# Mutating a nanobody against a KTSC domain protein

The target was a small KTSC domain-containing protein from the bacterial phylum Gemmatimonadota.

Target sequence: MKRERLDSSSLASAGYDPAAHVLEVEFRNGGIYQYFDVDGDEYHEFRTAPSKGRYLNTRIKPGHPARKLSPPRRRR

Starting nanobody: QLQLVESGGGLVQAGGSMRLSCAASRNANLYLMGWHRQAPGKQRELVAKIRIIGIKYADSVKGRFTISRDNTKNTVYLQMNSLKVEDTAVYYCAALDLDEIELYWGQGTQVTVSS

The site on the target combined an acidic stretch (Asp37, Asp39, Asp41 and Glu42) with a largely nonpolar patch (Ala20, Phe36, Pro65 and Ala66) bordered by Arg67.

All structures and outcomes here came from computer predictions, with nothing measured at the bench. Residues are numbered sequentially along each chain, without an antibody numbering scheme. Each variant was made from, and compared with, the current lead. At first that was the starting nanobody, which could not be placed reliably on the target.

## 1. Lys49 to Pro

Lys49, in the binder's CDR2 loop, had no assignable contacts. As a result of its mutation to Pro, predicted affinity fell. Placement remained uncertain, so contacts could not explain the decline.

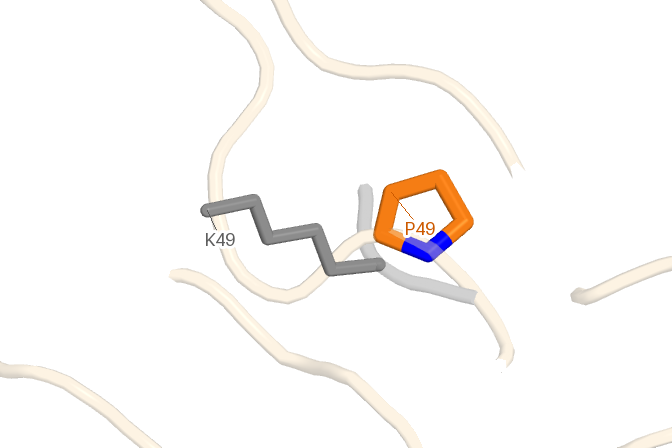
Lys49 to Pro, with the old binder laid onto the new pose (old side chain gray, new orange); target residues, otherwise blue, are too distant to appear. Dashes in these pictures mark polar contacts in a single prediction; only those that persist from model to model count as bonds in the text.

## 2. Arg51 to Ala and Leu98 to Phe

Neither Arg51 in CDR2 nor Leu98 in CDR3 had a defined partner. The variant with Ala and Phe in their places was predicted to be less able to bind. It also lacked a dependable pose, leaving the cause unclear.

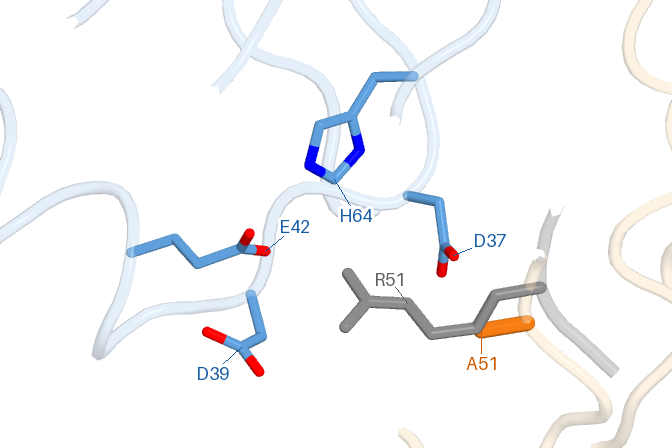
Arg51 to Ala, with target Asp37, Asp39, Glu42 and His64.

## 3. Tyr31 to Trp and Leu32 to Phe

These CDR1 neighbors likewise had no established contacts. In modelled binding, mutating them to Trp and Phe made the binder superior to the current lead, and both were kept.

A credible pose emerged. Trp31 hydrogen-bonded to target Asp37 and rested against Asp37, Gly63 and Pro65, while Phe32 grazed Asp37. Tryptophan's broad ring and NH donor plausibly suited this partly polar surface, though neither mutation was tested alone.

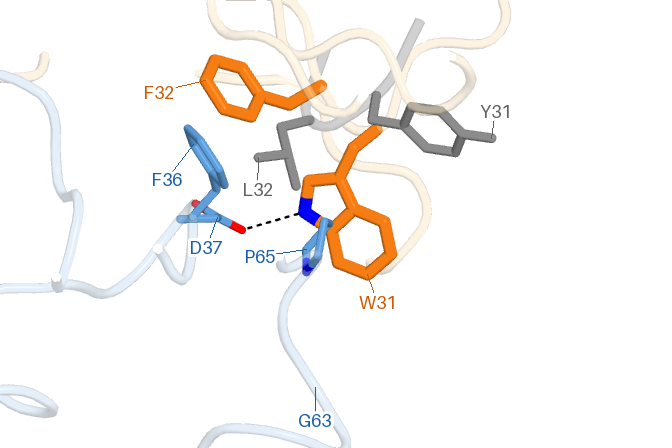
Tyr31 to Trp and Leu32 to Phe, with target Phe36, Asp37, Gly63 and Pro65.

## 4. Arg51 to Met and Leu98 to His

Arg51 now formed a salt bridge with target Asp37, and Leu98 lay against target Pro65. With Met and His substituted, much of the predicted affinity was lost. The binder could no longer be placed reliably, perhaps because Met cannot form a salt bridge and His is more polar than Leu.

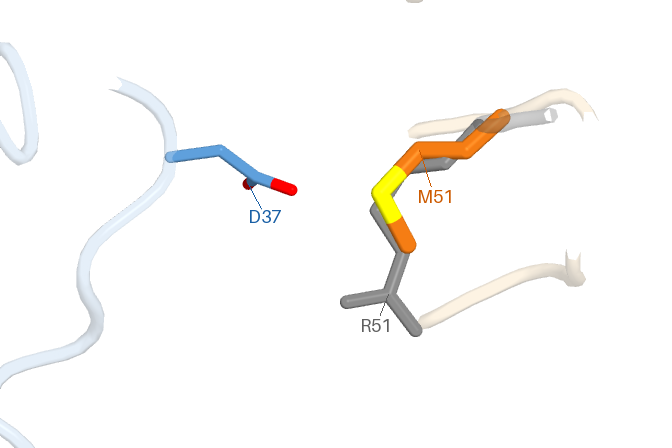
Arg51 to Met, overlaid on the earlier pose beside target Asp37.

## 5. Leu96 to Ala and Ile101 to Met

Both CDR3 residues touched target Phe36 and Pro65, with Ile101 also reaching target Ala66 and Arg67. The Ala96 and Met101 variant was expected to be far less able to bind. No clear pose survived. Shortening one side chain and making the other more flexible may have loosened the hydrophobic fit.

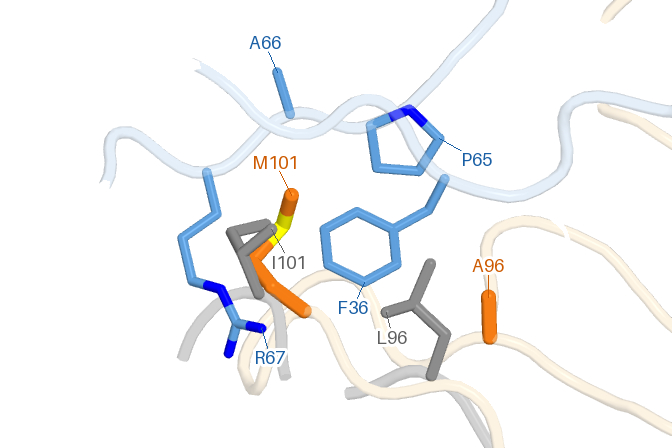
Leu96 to Ala and Ile101 to Met, with target Phe36, Pro65, Ala66 and Arg67.

## 6. Ile101 to Ala and Leu103 to Trp

Ile101 covered the nonpolar patch, where Leu103 also met target Phe36. In computed binding, Ala and Trp at these positions made the binder far inferior to the current lead. Its placement became uncertain, possibly through a gap at position 101, crowding at 103, or both.

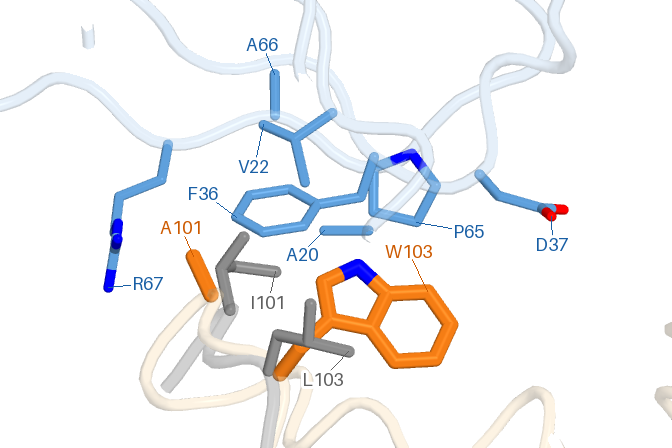
Ile101 to Ala and Leu103 to Trp on the earlier pose, with target residues including Ala20, Phe36, Pro65 and Arg67.

## 7. Ile101 to Gly

This mutation alone removed the side chain touching target Phe36, Pro65, Ala66 and Arg67. As a result, predicted affinity dropped sharply. No trustworthy pose remained, suggesting that position 101 needed bulk, although glycine's backbone flexibility could also have contributed.

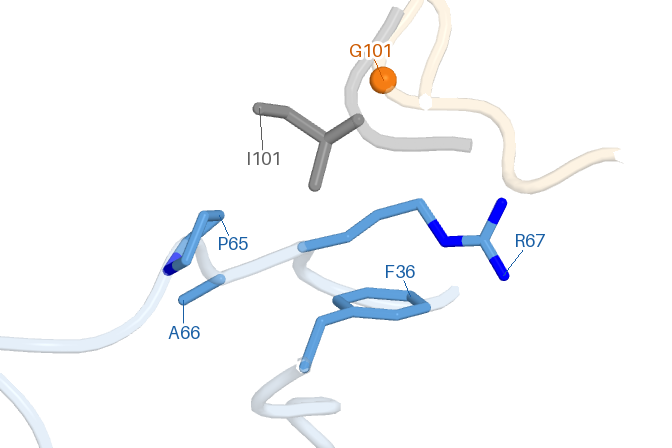
Ile101 to Gly on the earlier pose, with target Phe36, Pro65, Ala66 and Arg67.

## 8. Phe32 to Lys and Glu102 to Tyr

Phe32 only brushed target Asp37, whereas Glu102 in CDR3 formed a salt bridge with target Arg67. The Lys32 and Tyr102 variant was predicted to be much less able to bind. It had no settled position. Losing the charge pair may have mattered, and adding Lys near an acid evidently did not compensate.

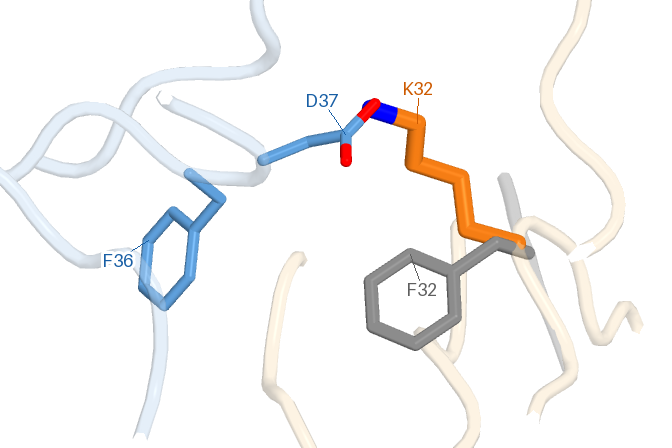
Phe32 to Lys on the earlier pose, with target Phe36 and Asp37.

## 9. Lys56 to Tyr

Lys56 in CDR2 lay against target Asp39 in a salt bridge. In predicted binding, Tyr here left the binder inferior to the current lead. The pose became unreliable, probably because a neutral ring could not replace the charge attraction.

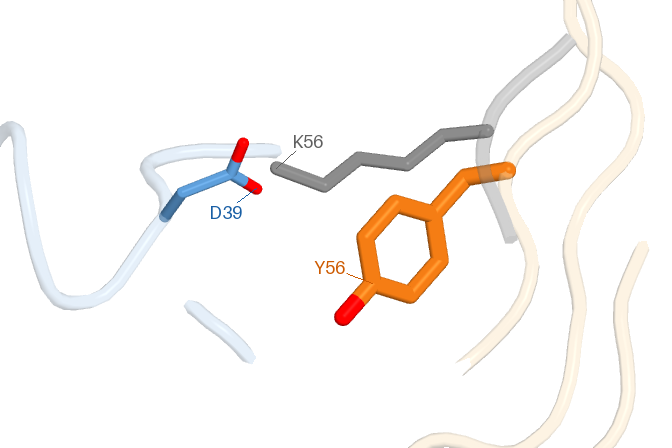
Lys56 to Tyr, with target Asp39.

## 10. Ile53 to Thr and Ile101 to Phe

Ile53 in CDR2 had no consistent partner, while Ile101 sat on the nonpolar patch. With Thr and Phe substituted, predicted affinity was gained, and this variant became the current lead.

Thr53 skimmed target Gly63, and Phe101 pressed against target Phe36, Ala66 and Arg67, giving up Pro65. Elsewhere, binder Arg51 gained a hydrogen bond to the target's Asp37 backbone and a salt bridge to its Asp39, while binder Lys56 paired with target Glu42. The benefit may have come from aromatic packing, better seating of CDR2, or both.

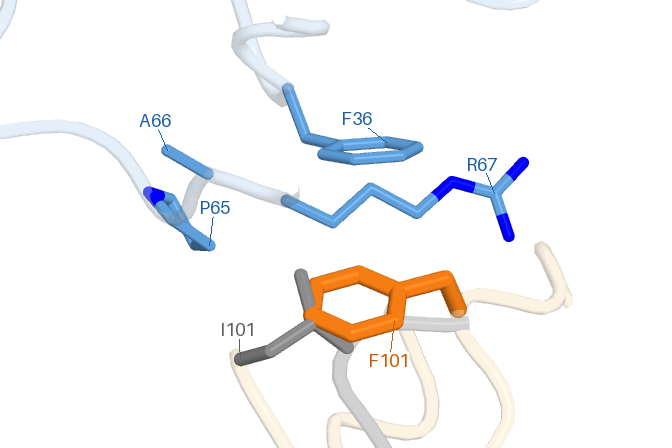
Ile101 to Phe, with target Phe36, Pro65, Ala66 and Arg67.

## 11. Lys49 to Tyr

Lys49 formed salt bridges with target Asp37 and Asp39. The Tyr variant was expected to leave the binder far less able to bind. No convincing pose was found, suggesting that a bulky, neutral ring was a poor substitute for a positive charge beside these acids.

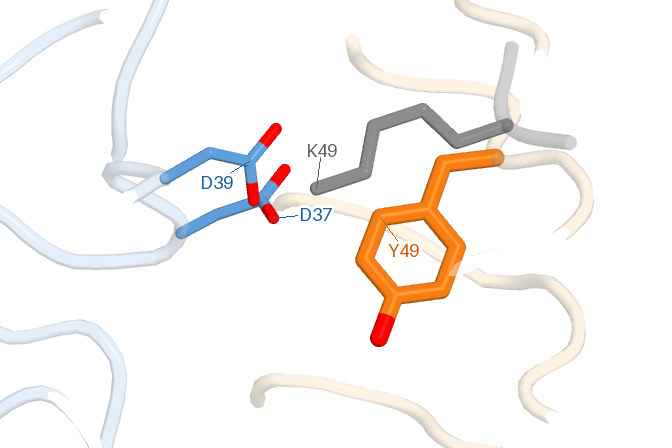
Lys49 to Tyr on the earlier pose, with target Asp37 and Asp39.

## 12. Arg51 to Tyr and Glu100 to Ser

Arg51 paired with target Asp37, Asp39 and Glu42 and hydrogen-bonded to the Asp37 backbone. Glu100 in CDR3 just reached target Arg67. In modelled binding, Tyr and Ser put the binder behind the current lead.

Tyr51 hydrogen-bonded to target Glu42 and leaned on it and His64, while Ser100 still grazed target Arg67. Binder Lys49 picked up the backbone bond and a Glu42 salt bridge, but binder Lys56 lost its own bridge to Glu42. The rearrangement apparently fell short of replacing arginine's charge.

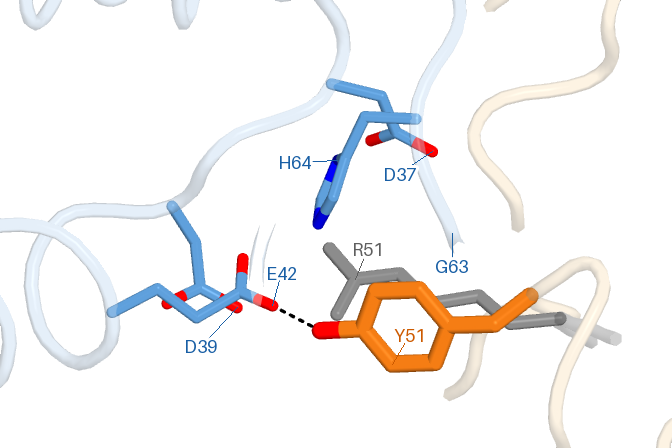
Arg51 to Tyr, with target Asp37, Asp39, Glu42, Gly63 and His64.

## 13. Arg51 to Asn and Leu98 to Phe

Arg51 engaged the acidic stretch, and Leu98 touched target Pro65. As a result of mutating them to Asn and Phe, predicted affinity fell steeply. The pose became uncertain. Short, neutral Asn probably could not sustain arginine's network, though Phe98 may have shared the blame.

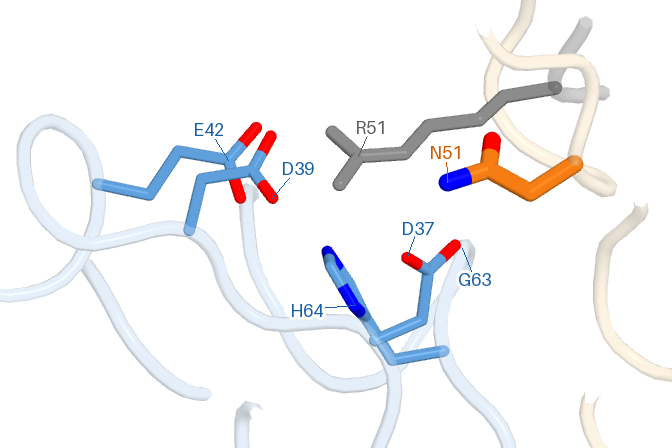
Arg51 to Asn on the earlier pose, with target Asp37, Asp39, Glu42, Gly63 and His64.

## 14. Thr53 to Ser and Phe101 to Gln

Thr53 lightly touched target Gly63, and Phe101 covered target Phe36, Ala66 and Arg67. The Ser53 and Gln101 variant was predicted to be less able to bind.

Ser53 made no lasting contact. Gln101 still met target Phe36 and Arg67 and hydrogen-bonded to the Ala66 backbone, but that bond may not have repaid the loss of a hydrophobic ring.

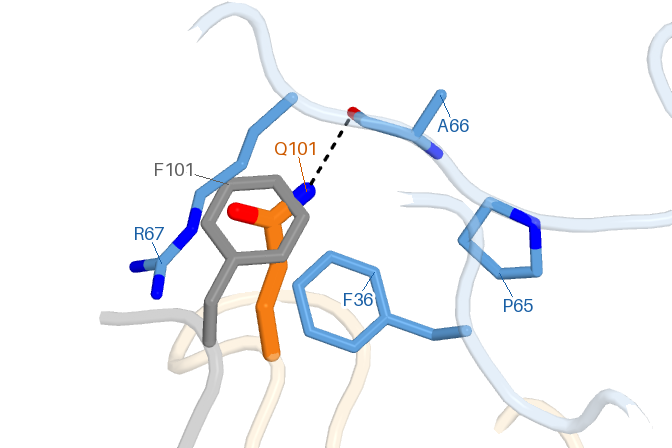
Phe101 to Gln, with target Phe36, Pro65, Ala66 and Arg67.

## 15. Leu98 to Trp

Leu98 rested on target Pro65. In computed binding, Trp here made the binder inferior to the current lead. The larger ring scarcely met Pro65, which binder Phe101 now contacted. Leucine's smaller shape seemed the better fit.

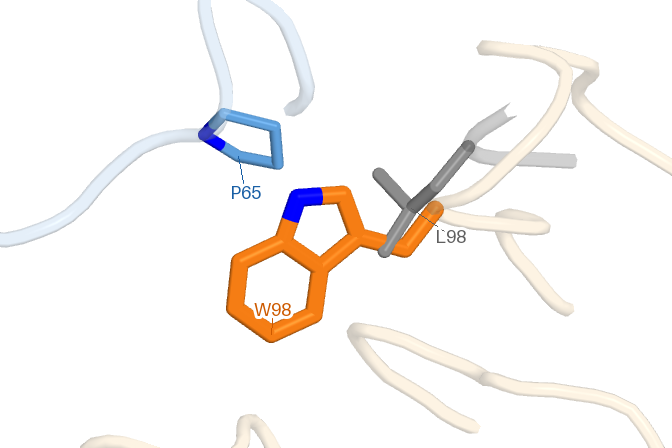
Leu98 to Trp, with target Pro65.

## 16. Leu96 to Val and Leu103 to Phe

Leu96 contacted target Phe36 and Pro65, while Leu103 now lay against target Ala20. With Val and Phe substituted, predicted affinity declined.

Val96 kept only Phe36, Phe103 stayed on Ala20, and binder Lys56 lost its salt bridge to target Glu42. Valine may have been too short to span the patch.

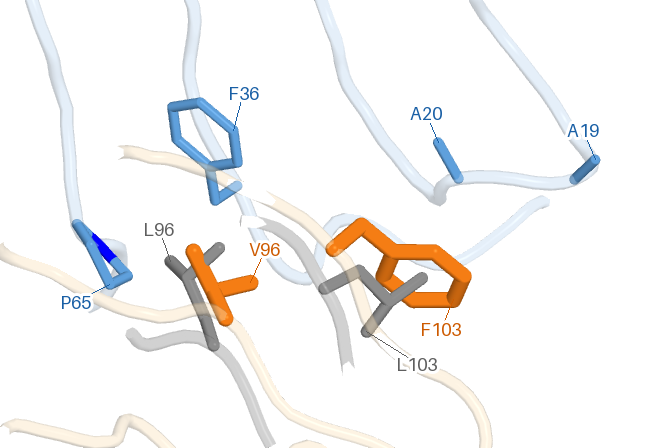
Leu96 to Val and Leu103 to Phe, with target Ala19, Ala20, Phe36 and Pro65.

## 17. Trp31 to Leu and Phe101 to Met

Trp31 engaged target Asp37, Gly63 and Pro65, and Phe101 met target Phe36, Ala66 and Arg67. The Leu31 and Met101 variant was expected to be far less able to bind.

Leu31 had no stable contact, Met101 touched target Phe36 and Pro65, and binder Phe32 also reached Pro65. Losing both rings, along with tryptophan's hydrogen bond, likely outweighed the new packing.

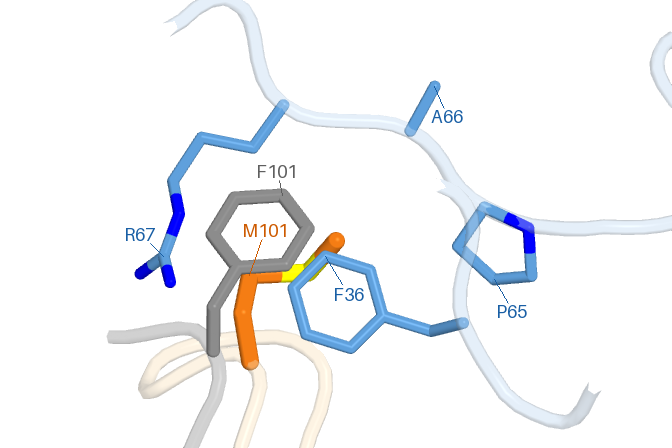
Phe101 to Met, with target Phe36, Pro65, Ala66 and Arg67.

## 18. Glu100 to Arg

Glu100 made only glancing contact with target Arg67. In predicted binding, reversing its charge with Arg made the binder superior to the current lead, and the mutation was carried forward.

Arg100 had no persistent partner, so contacts did not explain the gain. Longer-range attraction to the target's acidic stretch was one possibility.

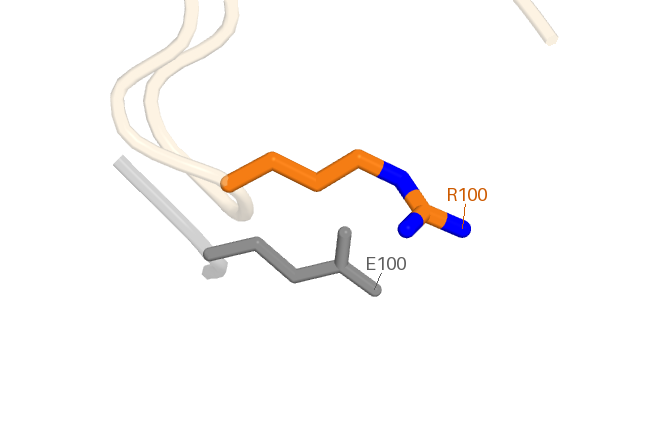
Glu100 to Arg, with no target residue near enough to draw.

## 19. Leu30 to Phe and Phe101 to Gly

Leu30 in CDR1 had no regular contact, whereas Phe101 lay across target Phe36, Ala66 and Arg67. As a result of mutating them to Phe and Gly, much predicted affinity was lost. Phe30 found no steady partner and Gly101 hardly reached target Phe36, making the missing ring the likelier cause.

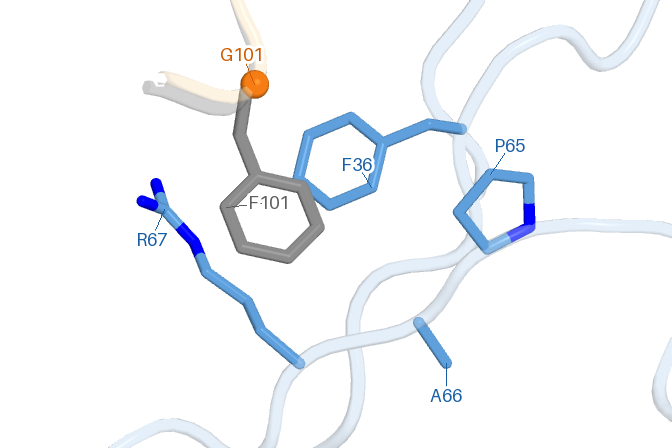
Phe101 to Gly, with target Phe36, Pro65, Ala66 and Arg67.

## What the predictions favored

The best design was variant 18, carrying Tyr31 to Trp, Leu32 to Phe, Ile53 to Thr, Glu100 to Arg and Ile101 to Phe. Its predicted binding was far better than the starting nanobody's, with moderate confidence in the interface.

Final sequence: QLQLVESGGGLVQAGGSMRLSCAASRNANLWFMGWHRQAPGKQRELVAKIRITGIKYADSVKGRFTISRDNTKNTVYLQMNSLKVEDTAVYYCAALDLDRFELYWGQGTQVTVSS

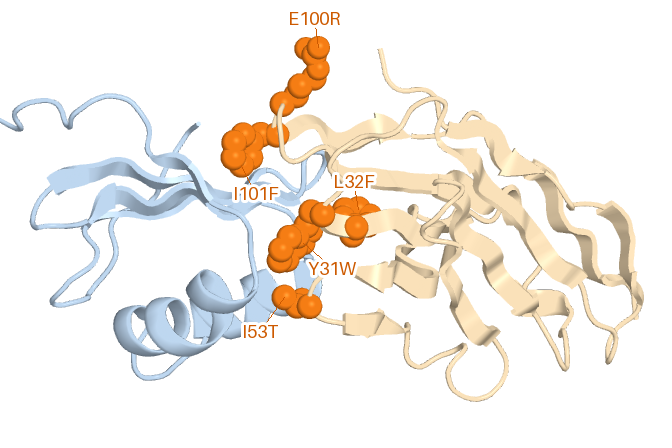
The final complex, with the target pale blue, the binder pale orange and side chains that differ from the start as orange spheres.

The predictions favored positive charge in the binder's CDR2, where Lys49, Arg51 and Lys56 together formed salt bridges with target Asp37, Asp39, Asp41 and Glu42. In CDR1, they favored a large aromatic hydrogen-bond donor, Trp31, spanning target Asp37, Gly63 and Pro65, with binder Phe32 alongside.

CDR3 did best with well-fitted hydrophobic side chains: Phe101 against target Phe36, Ala66 and Arg67, Leu98 on target Pro65, Leu103 on target Ala20, and Leu retained at 96. Arg was preferred to Glu at binder position 100, despite making no steady contact.

Many mutations came in pairs, so individual preferences remained tentative. The changes to avoid were neutralizing the basic CDR2 residues, making position 101 small or polar, and swapping the leucines at 96, 98 and 103 for shorter side chains or bulky rings.